# Mutating a minibinder against a Rhizoctonia solani protein

The binder covered a patch of strands and loops on a putative transmembrane protein from Rhizoctonia solani, whose sequence here may represent a single domain. That surface mixed aromatic rings, polar side chains and exposed backbone. Every structure and binding effect described here was computed, and none was measured.

Target: MRSDLFASVFLFYLTSLVAGAPAASPKFKHLLTGTIITSPSETTSFIVNPYGHRLTAAGYVGGNWTLAETGEKIADVYPNVGGDSGVQDTTGVLHVDTRMTWKLDDGSYVWMHALGQGVAYQSDDLYIELETDSKKYSWLNNKYFIGLGAFNGAIWTIQLFGKA

Starting minibinder, 72 residues: MELDKEYEVEIEIKGEKVKVPFIAKSAFEKIKFTHKGKKYLLMLSVINEFGALYDEKYEPVEIKNLKLKKLS

Co-folded model of the target and the binder:
Amino acid sequence: MRSDLFASVFLFYLTSLVAGAPAASPKFKHLLTGTIITSPSETTSFIVNPYGHRLTAAGYVGGNWTLAETGEKIADVYPNVGGDSGVQDTTGVLHVDTRMTWKLDDGSYVWMHALGQGVAYQSDDLYIELETDSKKYSWLNNKYFIGLGAFNGAIWTIQLFGKA
Amino acid sequence: MELDKEYEVEIEIKGEKVKVPFIAKSAFEKIKFTHKGKKYLLMLSVINEFGALYDEKYEPVEIKNLKLKKLS
Repeated sequence: MRSDLFASVFLFYLTSLVAGAPAASPKFKHLLTGTIITSPSETTSFIVNPYGHRLTAAGYVGGNWTLAETGEKIADVYPNVGGDSGVQDTTGVLHVDTRMTWKLDDGSYVWMHALGQGVAYQSDDLYIELETDSKKYSWLNNKYFIGLGAFNGAIWTIQLFGKA
Repeated sequence: MELDKEYEVEIEIKGEKVKVPFIAKSAFEKIKFTHKGKKYLLMLSVINEFGALYDEKYEPVEIKNLKLKKLS
């Protein structure tokens, strides 16, 4: 029996555990809830490609954004400006590519761009970017956001989380 | 799902079952139909069997119990 052999194996085991340990999952806080009224237009169509089916445009005609903690409405979804032009791939996964403008309660605007993956008309997981020149809501800038989306027919509800 | 085959989507509108046949040309379909004199538009993911219903003014209409069935 070799004590230096056991020490070597034990040290290797410890260094492997420390060196190989993954980072902890980031913490996120539910900050906002969006309720979005989706609608097609006469020109909404699907481009059929070998790799998937791209939506040409499906718009947003209304809805709002509320603070998660209080339920207070802070913005309206600005109608008929944004929409989704994502693609459903051949396996049935929707690759979300969406833009939305909000009108905040102080009269300022928010530019929103989201990418993600999900199941059309059921649910999606989102990476969300926001940009605004609002003084009251400047905390929306330069922050890492994710979202959990769910559909009830034409209504898309997004729980929006920021890095805590 | 199989493209170029006949399907029937069944939906419930205001408590009534409505069945609409269509030919699936895409994994997504935009299906127009009339029920009791009113015009509707169904946006349907055929492959996932989920959708959203609209009236002729493109305003959302509640649907329940969406089901898809291959007819042939």

Target Phe46, His53 and Gln88 lay toward one side of the patch, the stretch from Val119 to Gln122 ran alongside, and Thr38 to Thr44 formed another edge. The binder met them with its third, fourth and fifth strands and nearby loops. Each mutant was built from, and compared with, the best design so far, called the current lead. Mutated positions always belong to the binder.

## Lys30 to Tyr, Asn48 to Tyr, Tyr54 to His

With Lys30 to Tyr, Asn48 to Tyr and Tyr54 to His, the mutant was predicted to underperform the starting design by far. Lys30 had hydrogen-bonded to the backbone of target Ser41, Glu42 and Thr44, Asn48 to target Gln88 and Gly92, and Tyr54 to target Thr38. The mutant could not be placed reliably on the target, so its contacts were unknown, and no single mutation could be blamed.

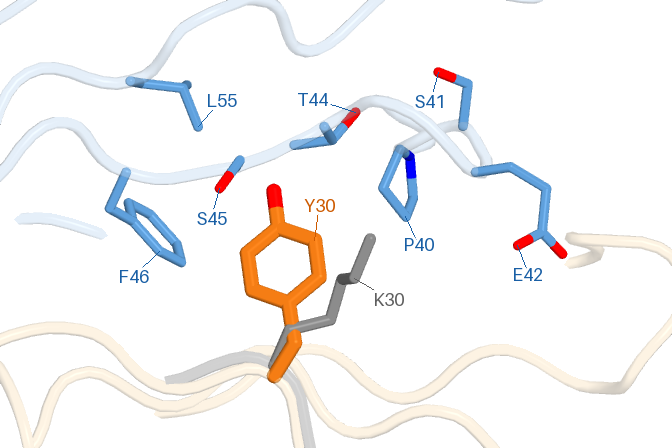
Lys30 to Tyr, laid onto the earlier design's pose near target Ser41, Glu42 and Thr44, with the old side chain gray, the new one orange and target residues blue. Throughout, dashed lines are the polar contacts of just the one model drawn; the text counts only contacts that most of the models share.

## Lys32 to Glu

After Lys32 to Glu, the binder was expected to bind about as before. The charge reversal on the third strand removed a salt bridge with target Glu42, and binder Tyr58 lost its hydrogen bond to the same residue. These contacts apparently contributed little, as is common for charges exposed to water. The starting design remained the current lead.

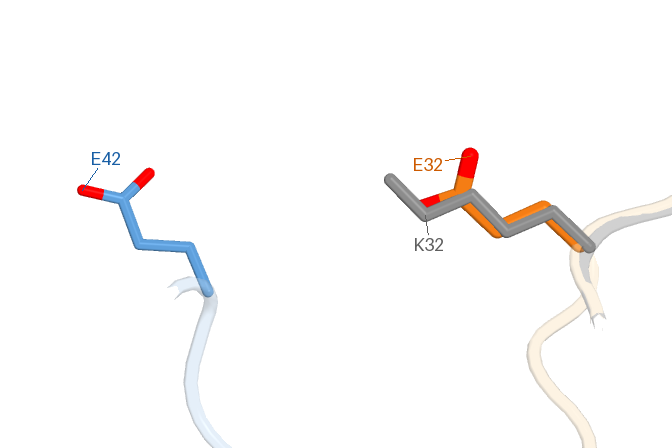
Lys32 to Glu, shown with target Glu42.

## Phe50 to Ala

Phe50 to Ala seemed to help predicted binding. On the fifth strand, the ring had rested against target Val119, Tyr121 and Gln122, whereas alanine touched only Tyr121. Contacts shifted elsewhere: the backbone of binder Asn48 bonded to target Gln122, binder Ala27 reached target Gln88, and binder Lys30 reached target Phe46, while hydrogen bonds to target Gly92 and from binder Ser26 to target His53 disappeared. Removing the bulky ring may have let the binder settle more comfortably. This mutant became the current lead.

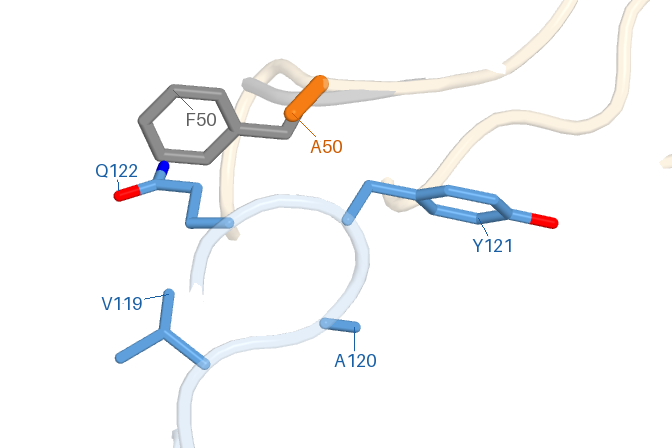
Phe50 to Ala, beside target Val119, Tyr121 and Gln122.

## Met43 to Ala

Met43 to Ala was classed as affinity-reducing in the prediction. Methionine had extended from the fourth strand to target Pro40 and Phe46; alanine only grazed target Pro40 and Tyr121, and the binder's Lys32 salt bridge also broke. In this design, the shorter side chain probably left a hydrophobic space underfilled.

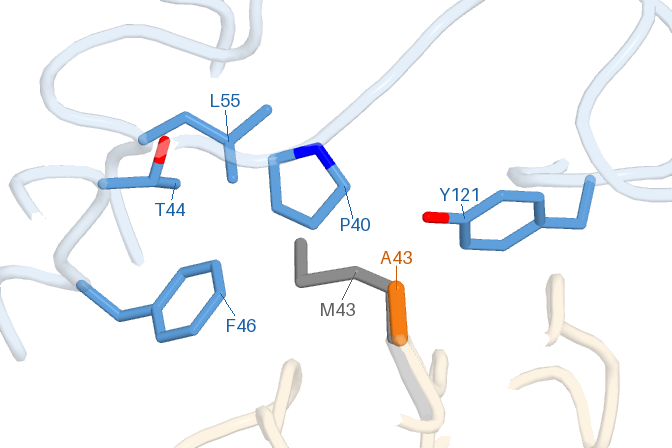
Met43 to Ala, among target Pro40, Phe46 and Tyr121.

## Ser26 to Thr, Phe28 to Leu, Ile47 to Asn

When the binder carried Ser26 to Thr, Phe28 to Leu and Ile47 to Asn, its predicted affinity fell. Thr26 still touched target Phe46. Leu28, on the third strand, also kept Phe46 but lost the ring's reach to target Gln88 and Ala120. Asn47 scarcely met target Gln88, where isoleucine had lain against both Gln88 and Gly92. Thinner packing was a plausible cause, though the mutations could not be separated.

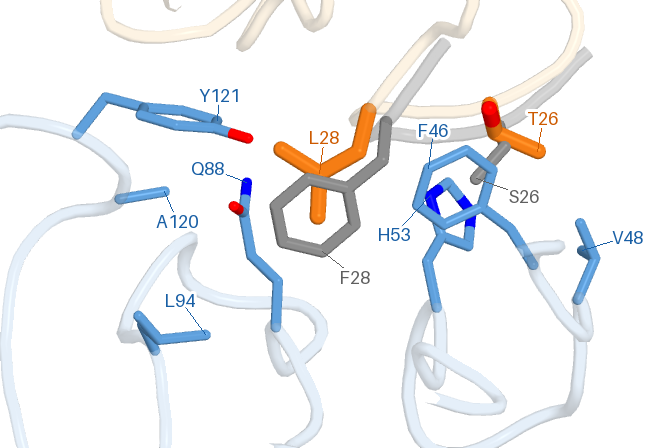
Phe28 to Leu and Ser26 to Thr, near target Phe46, His53, Gln88 and Ala120.

## Met43 to Gly

The Met43 to Gly mutant stood far below the current lead in predicted binding and had no dependable pose. Glycine offered no side chain to target Pro40 and Phe46. It also tends to destabilize strands, which may explain why it fared worse than alanine.

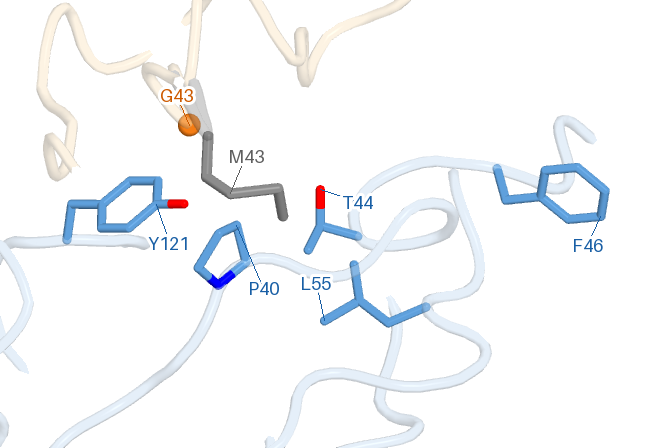
Met43 to Gly, with target Pro40, Phe46 and Tyr121.

## Ser26 to Leu, Ala50 to Arg, Ala52 to Gln

Given Ser26 to Leu, Ala50 to Arg and Ala52 to Gln, the binder was predicted to bind far less readily. Ser26 had touched target Phe46, both alanines had lain against target Tyr121, and Ala52 had also met target Gly153 and Ala154. Long side chains might have crowded the fifth strand, but no trustworthy pose emerged to confirm it.

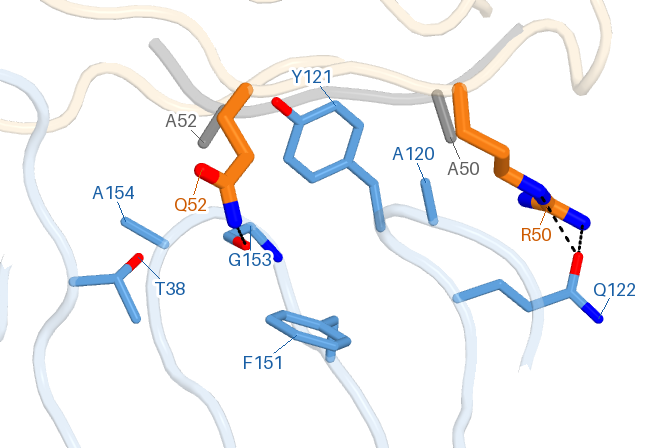
Ala52 to Gln and Ala50 to Arg, near target Tyr121, Gly153 and Ala154.

## Phe28 to Leu, Met43 to Gln, Ala52 to Gln

Together, Phe28 to Leu, Met43 to Gln and Ala52 to Gln seemed to hurt modelled binding severely. The set shrank one side chain that had packed on target Phe46, made another polar, and enlarged the alanine beside target Gly153. The binder's placement was too uncertain to show which mattered.

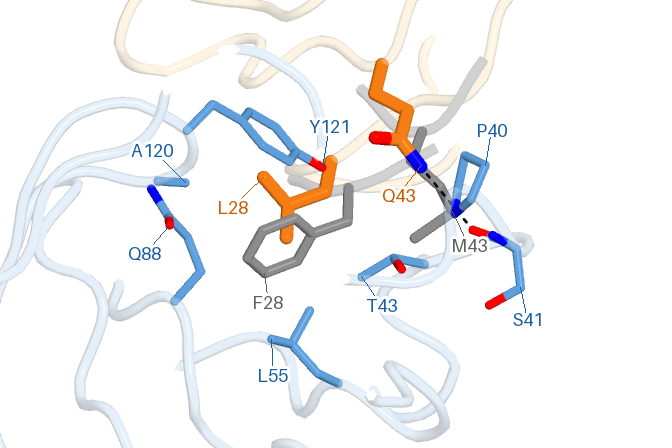
Phe28 to Leu and Met43 to Gln, near target Pro40, Gln88, Ala120 and Tyr121.

## Leu3 to Ala

Leu3 to Ala was predicted to be strongly affinity-reducing. This loop leucine had leaned on target His53, and alanine made no lasting contact. Binder Ala27 also lost its packing on target His53 and Gln88, and binder Lys30 its bond to target Ser41. A few new contacts, including binder Ser26 on target His53, did not compensate. Leu3 may have steadied this whole edge of the interface.

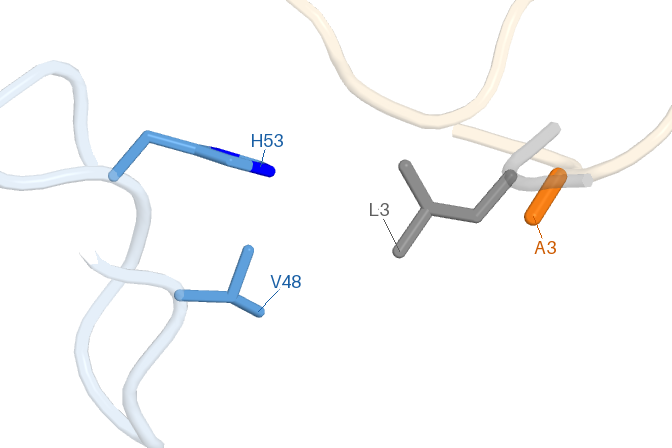
Leu3 to Ala, beside target Val48 and His53.

## Phe28 to Trp, Leu41 to Phe, Tyr54 to Asp

Modified by Phe28 to Trp, Leu41 to Phe and Tyr54 to Asp, the binder dropped steeply in predicted affinity and had no credible pose. Phe28 had packed around target Phe46, and Leu41 had only brushed target Pro40. Tyr54 had bonded to target Thr38 while covering Ser39, Pro40 and Ala154, a job for which a short, charged aspartate seemed ill suited. Individual effects remained unresolved.

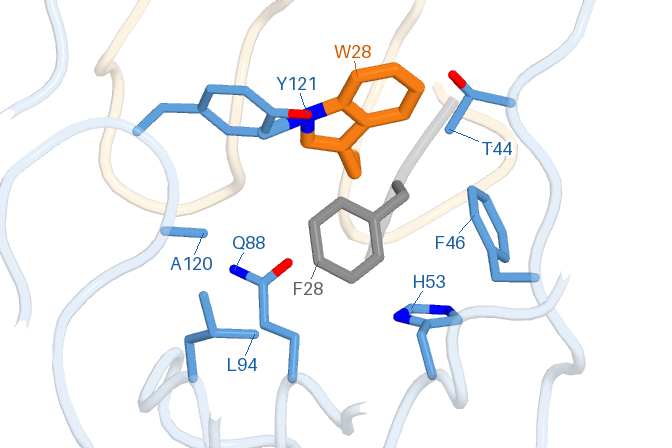
Phe28 to Trp, among target Phe46, His53, Gln88, Leu94 and Tyr121.

## Lys32 to Arg, Ala50 to Ser, Ala52 to Val

The set of Lys32 to Arg, Ala50 to Ser and Ala52 to Val fell far short of the current lead in the prediction. Arg32 kept the salt bridge, Ser50 bonded to the backbone of target Ala120, and Val52 retained alanine's partners. However, binder Lys30 and Met43 left target Phe46, and binder Asn48 traded its bond to target Gln122 for one to Gly92. Extra bulk on the fifth strand may have shifted the binder.

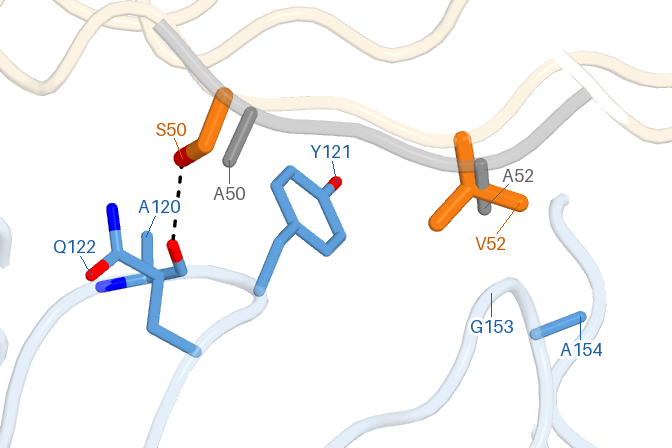
Ala52 to Val and Ala50 to Ser, against target Ala120, Tyr121, Gly153 and Ala154.

## Asn48 to Ser

With Asn48 to Ser, the binder was expected to bind more readily. Asparagine in this loop had bonded to target Gln88 and touched Val119. Serine instead bonded to the backbone of target Ala120 and kept the main-chain bond to Gln122, while binder Met43 regained target Tyr121. A short hydroxyl side chain apparently suited this close approach to the target's backbone. This mutant, which retained Ala50, became the current lead.

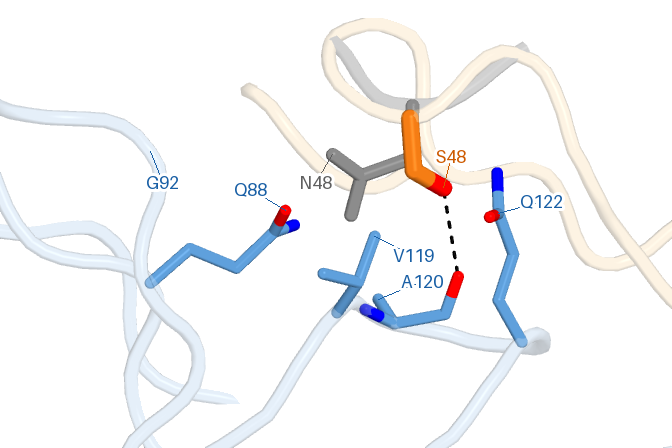
Asn48 to Ser, near target Gln88, Val119, Ala120 and Gln122.

## Ser45 to Asn

Ser45 to Asn appeared to hurt computed binding greatly. On the fourth strand, asparagine kept serine's hydrogen bond to target Gln88 and added one to the backbone of target Ala120. Binder Ser48 lost its own bond to Ala120, and packing by binder Ala27 and Lys30 diminished. In this setting, the new bond may have come at a neighbour's expense.

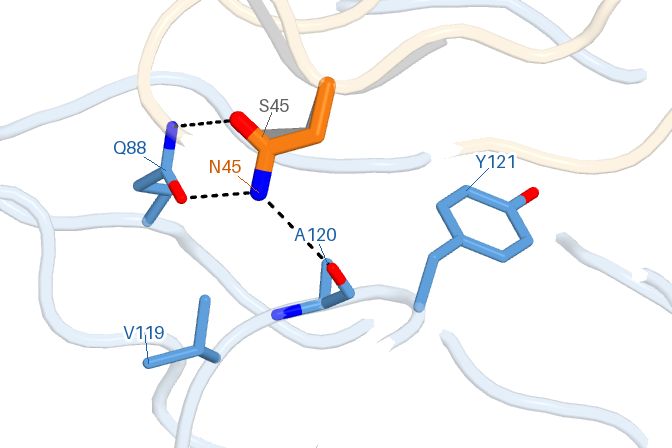
Ser45 to Asn, with target Gln88 and Ala120.

## Lys30 to Phe

The prediction classed Lys30 to Phe as strongly affinity-reducing. The ring packed on target Thr44 and Phe46 but could not replace lysine's hydrogen bonds to the backbone of target Ser41, Glu42 and Thr44. Binder Lys32 and Tyr58 also lost their bonds to target Glu42. This stretch seemed to need a donor such as lysine's amino group, which suits exposed backbone carbonyls.

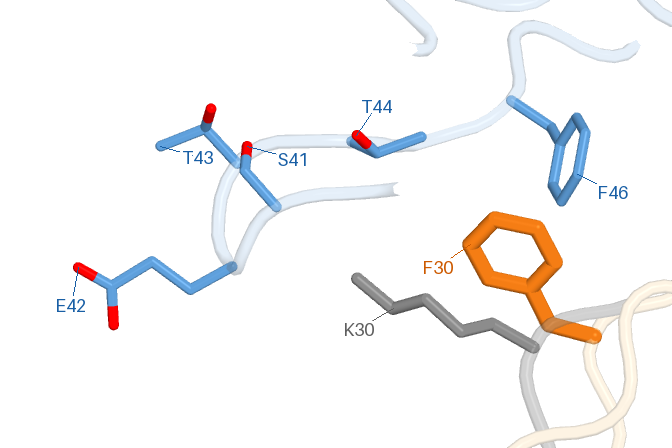
Lys30 to Phe, beside target Ser41, Glu42, Thr44 and Phe46.

## Leu3 to Gln, Phe28 to Trp, Glu29 to Tyr

Through Leu3 to Gln, Phe28 to Trp and Glu29 to Tyr, the binder's predicted affinity fell. Trp28 kept phenylalanine's partners, reached target His53, Leu55, Leu94 and Tyr121, and bonded to the His53 backbone. Gln3, however, only skimmed target Val48 and His53, and Tyr29, like glutamate, hardly met target Phe46. Given the alanine result at position 3, losing leucine may have outweighed any gain.

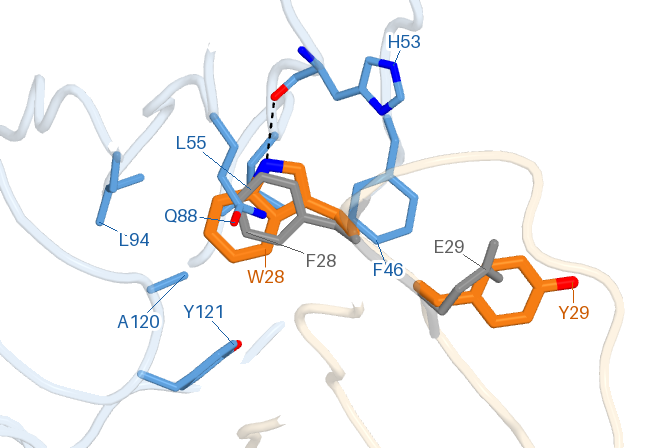
Phe28 to Trp and Glu29 to Tyr, near target Phe46, His53, Leu55 and Leu94.

## Ala27 to Ile, Ile47 to Val, Ala52 to Ser

The mutant with Ala27 to Ile, Ile47 to Val and Ala52 to Ser was predicted to trail the current lead by a wide margin. Ile27 lacked alanine's backbone bond to target His53, Val47 kept target Gly92 but lost Gln88, and Ser52 touched the same residues as before. Binder Leu3 and Met43 also lost packing. Disturbance around target His53 was one possible cause.

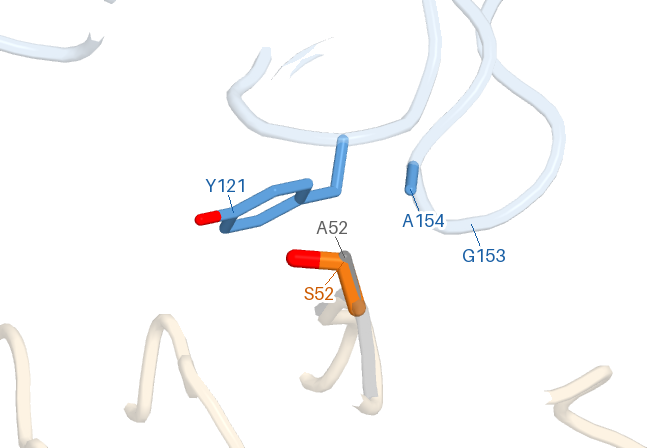
Ala52 to Ser, against target Tyr121, Gly153 and Ala154.

## Phe28 to Trp, Met43 to Ala, Ile47 to Met

Carrying Phe28 to Trp, Met43 to Ala and Ile47 to Met, the binder was predicted to bind more readily. Trp28 again spread across target Phe46, His53, Leu55, Gln88, Leu94, Ala120 and Tyr121 and bonded to the His53 backbone, this time with binder Leu3 present. Ala43 gave up most of methionine's packing, and Met47 touched only target Gly92. The larger ring may have compensated for the truncation that had been costly earlier, but no mutant isolated its effect. All three mutations passed into the current lead.

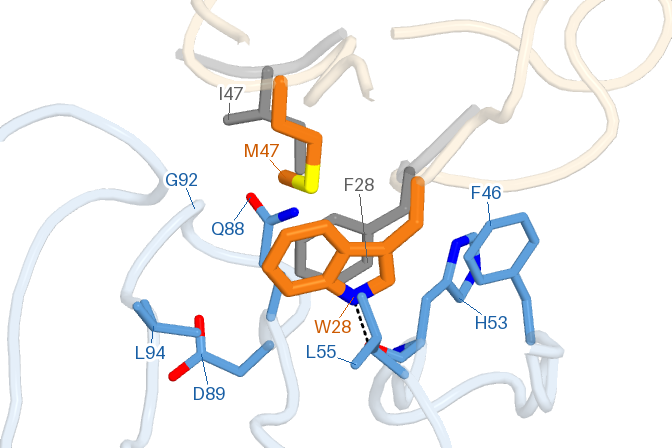
Phe28 to Trp and Ile47 to Met, among target Phe46, His53, Leu55, Gln88, Gly92 and Leu94.

## Glu29 to Trp

Glu29 to Trp seemed to hurt predicted binding. The ring packed on target Phe46, which glutamate had only grazed, and binder Trp28 and Ser48 gained some packing. Next door, though, binder Lys30 lost its bond to the backbone of target Glu42. The added bulk may have disturbed that lysine.

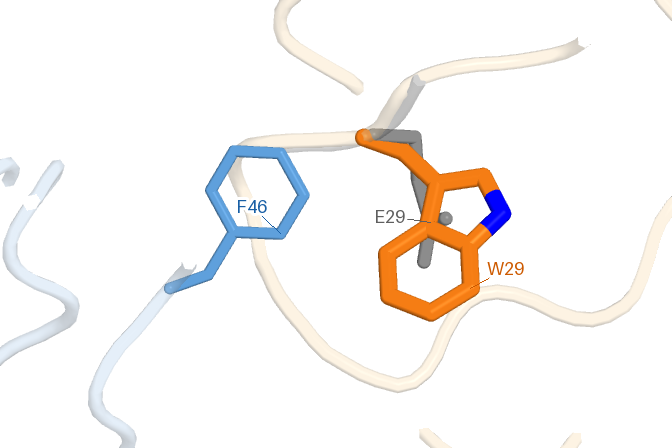
Glu29 to Trp, beside target Phe46.

## Ser45 to Asn

On this background, Ser45 to Asn was predicted to be roughly affinity-neutral. Asparagine again bonded to target Gln88, but now simply packed on target Ala120, and binder Ser48 kept its bond there. Binder Tyr58 lost a backbone bond to target Ser39, while slight rearrangements added packing elsewhere. The contrast with the earlier asparagine mutant suggested that its cost depended on its surroundings. Serine was retained.

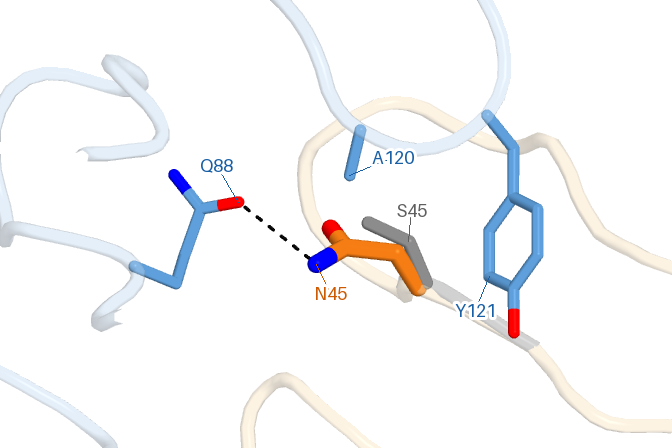
Ser45 to Asn, near target Gln88, Ala120 and Tyr121.

## The final design

The best design combined Phe28 to Trp, Met43 to Ala, Ile47 to Met, Asn48 to Ser and Phe50 to Ala. It was predicted to bind far better than the starting design, with a confidently modelled interface.

Final sequence: MELDKEYEVEIEIKGEKVKVPFIAKSAWEKIKFTHKGKKYLLALSVMSEAGALYDEKYEPVEIKNLKLKKLS

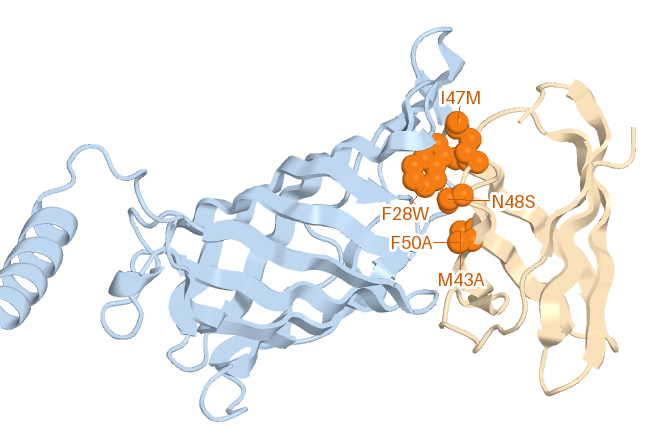
The final complex, with the target pale blue, the binder pale orange and side chains that differ from the start as orange spheres.

## What this target wants from a binder

The predictions favored a large aromatic at binder position 28, filling the space among target Phe46, His53, Leu55 and Leu94, although tryptophan succeeded only as part of a set. They also favored Leu3 against target His53 and Lys30 bonding to the backbone of target Ser41, Glu42 and Thr44. Binder Tyr54 on target Thr38 and Pro40 and binder Ala27 on target His53 were replaced only in unsuccessful combinations, so the case for keeping them was less direct.

Along target Ala120 to Gln122, the predictions favored small side chains: serine at binder position 48 and alanine at 50. Alanine also appeared safest at 52, facing target Gly153 and Ala154, as did serine at 45, bonding to target Gln88. Position 47 carried a hydrophobic side chain against target Gly92 in every lead, while the charge at 32 mattered little.

The changes to avoid, by these predictions, were trimming Leu3, putting a ring at 29 or 30, restoring bulk at 50, and placing glycine at 43. Alanine at 43 was accommodated only alongside Trp28 and Met47. Added contacts often failed to improve predicted binding when existing ones were displaced.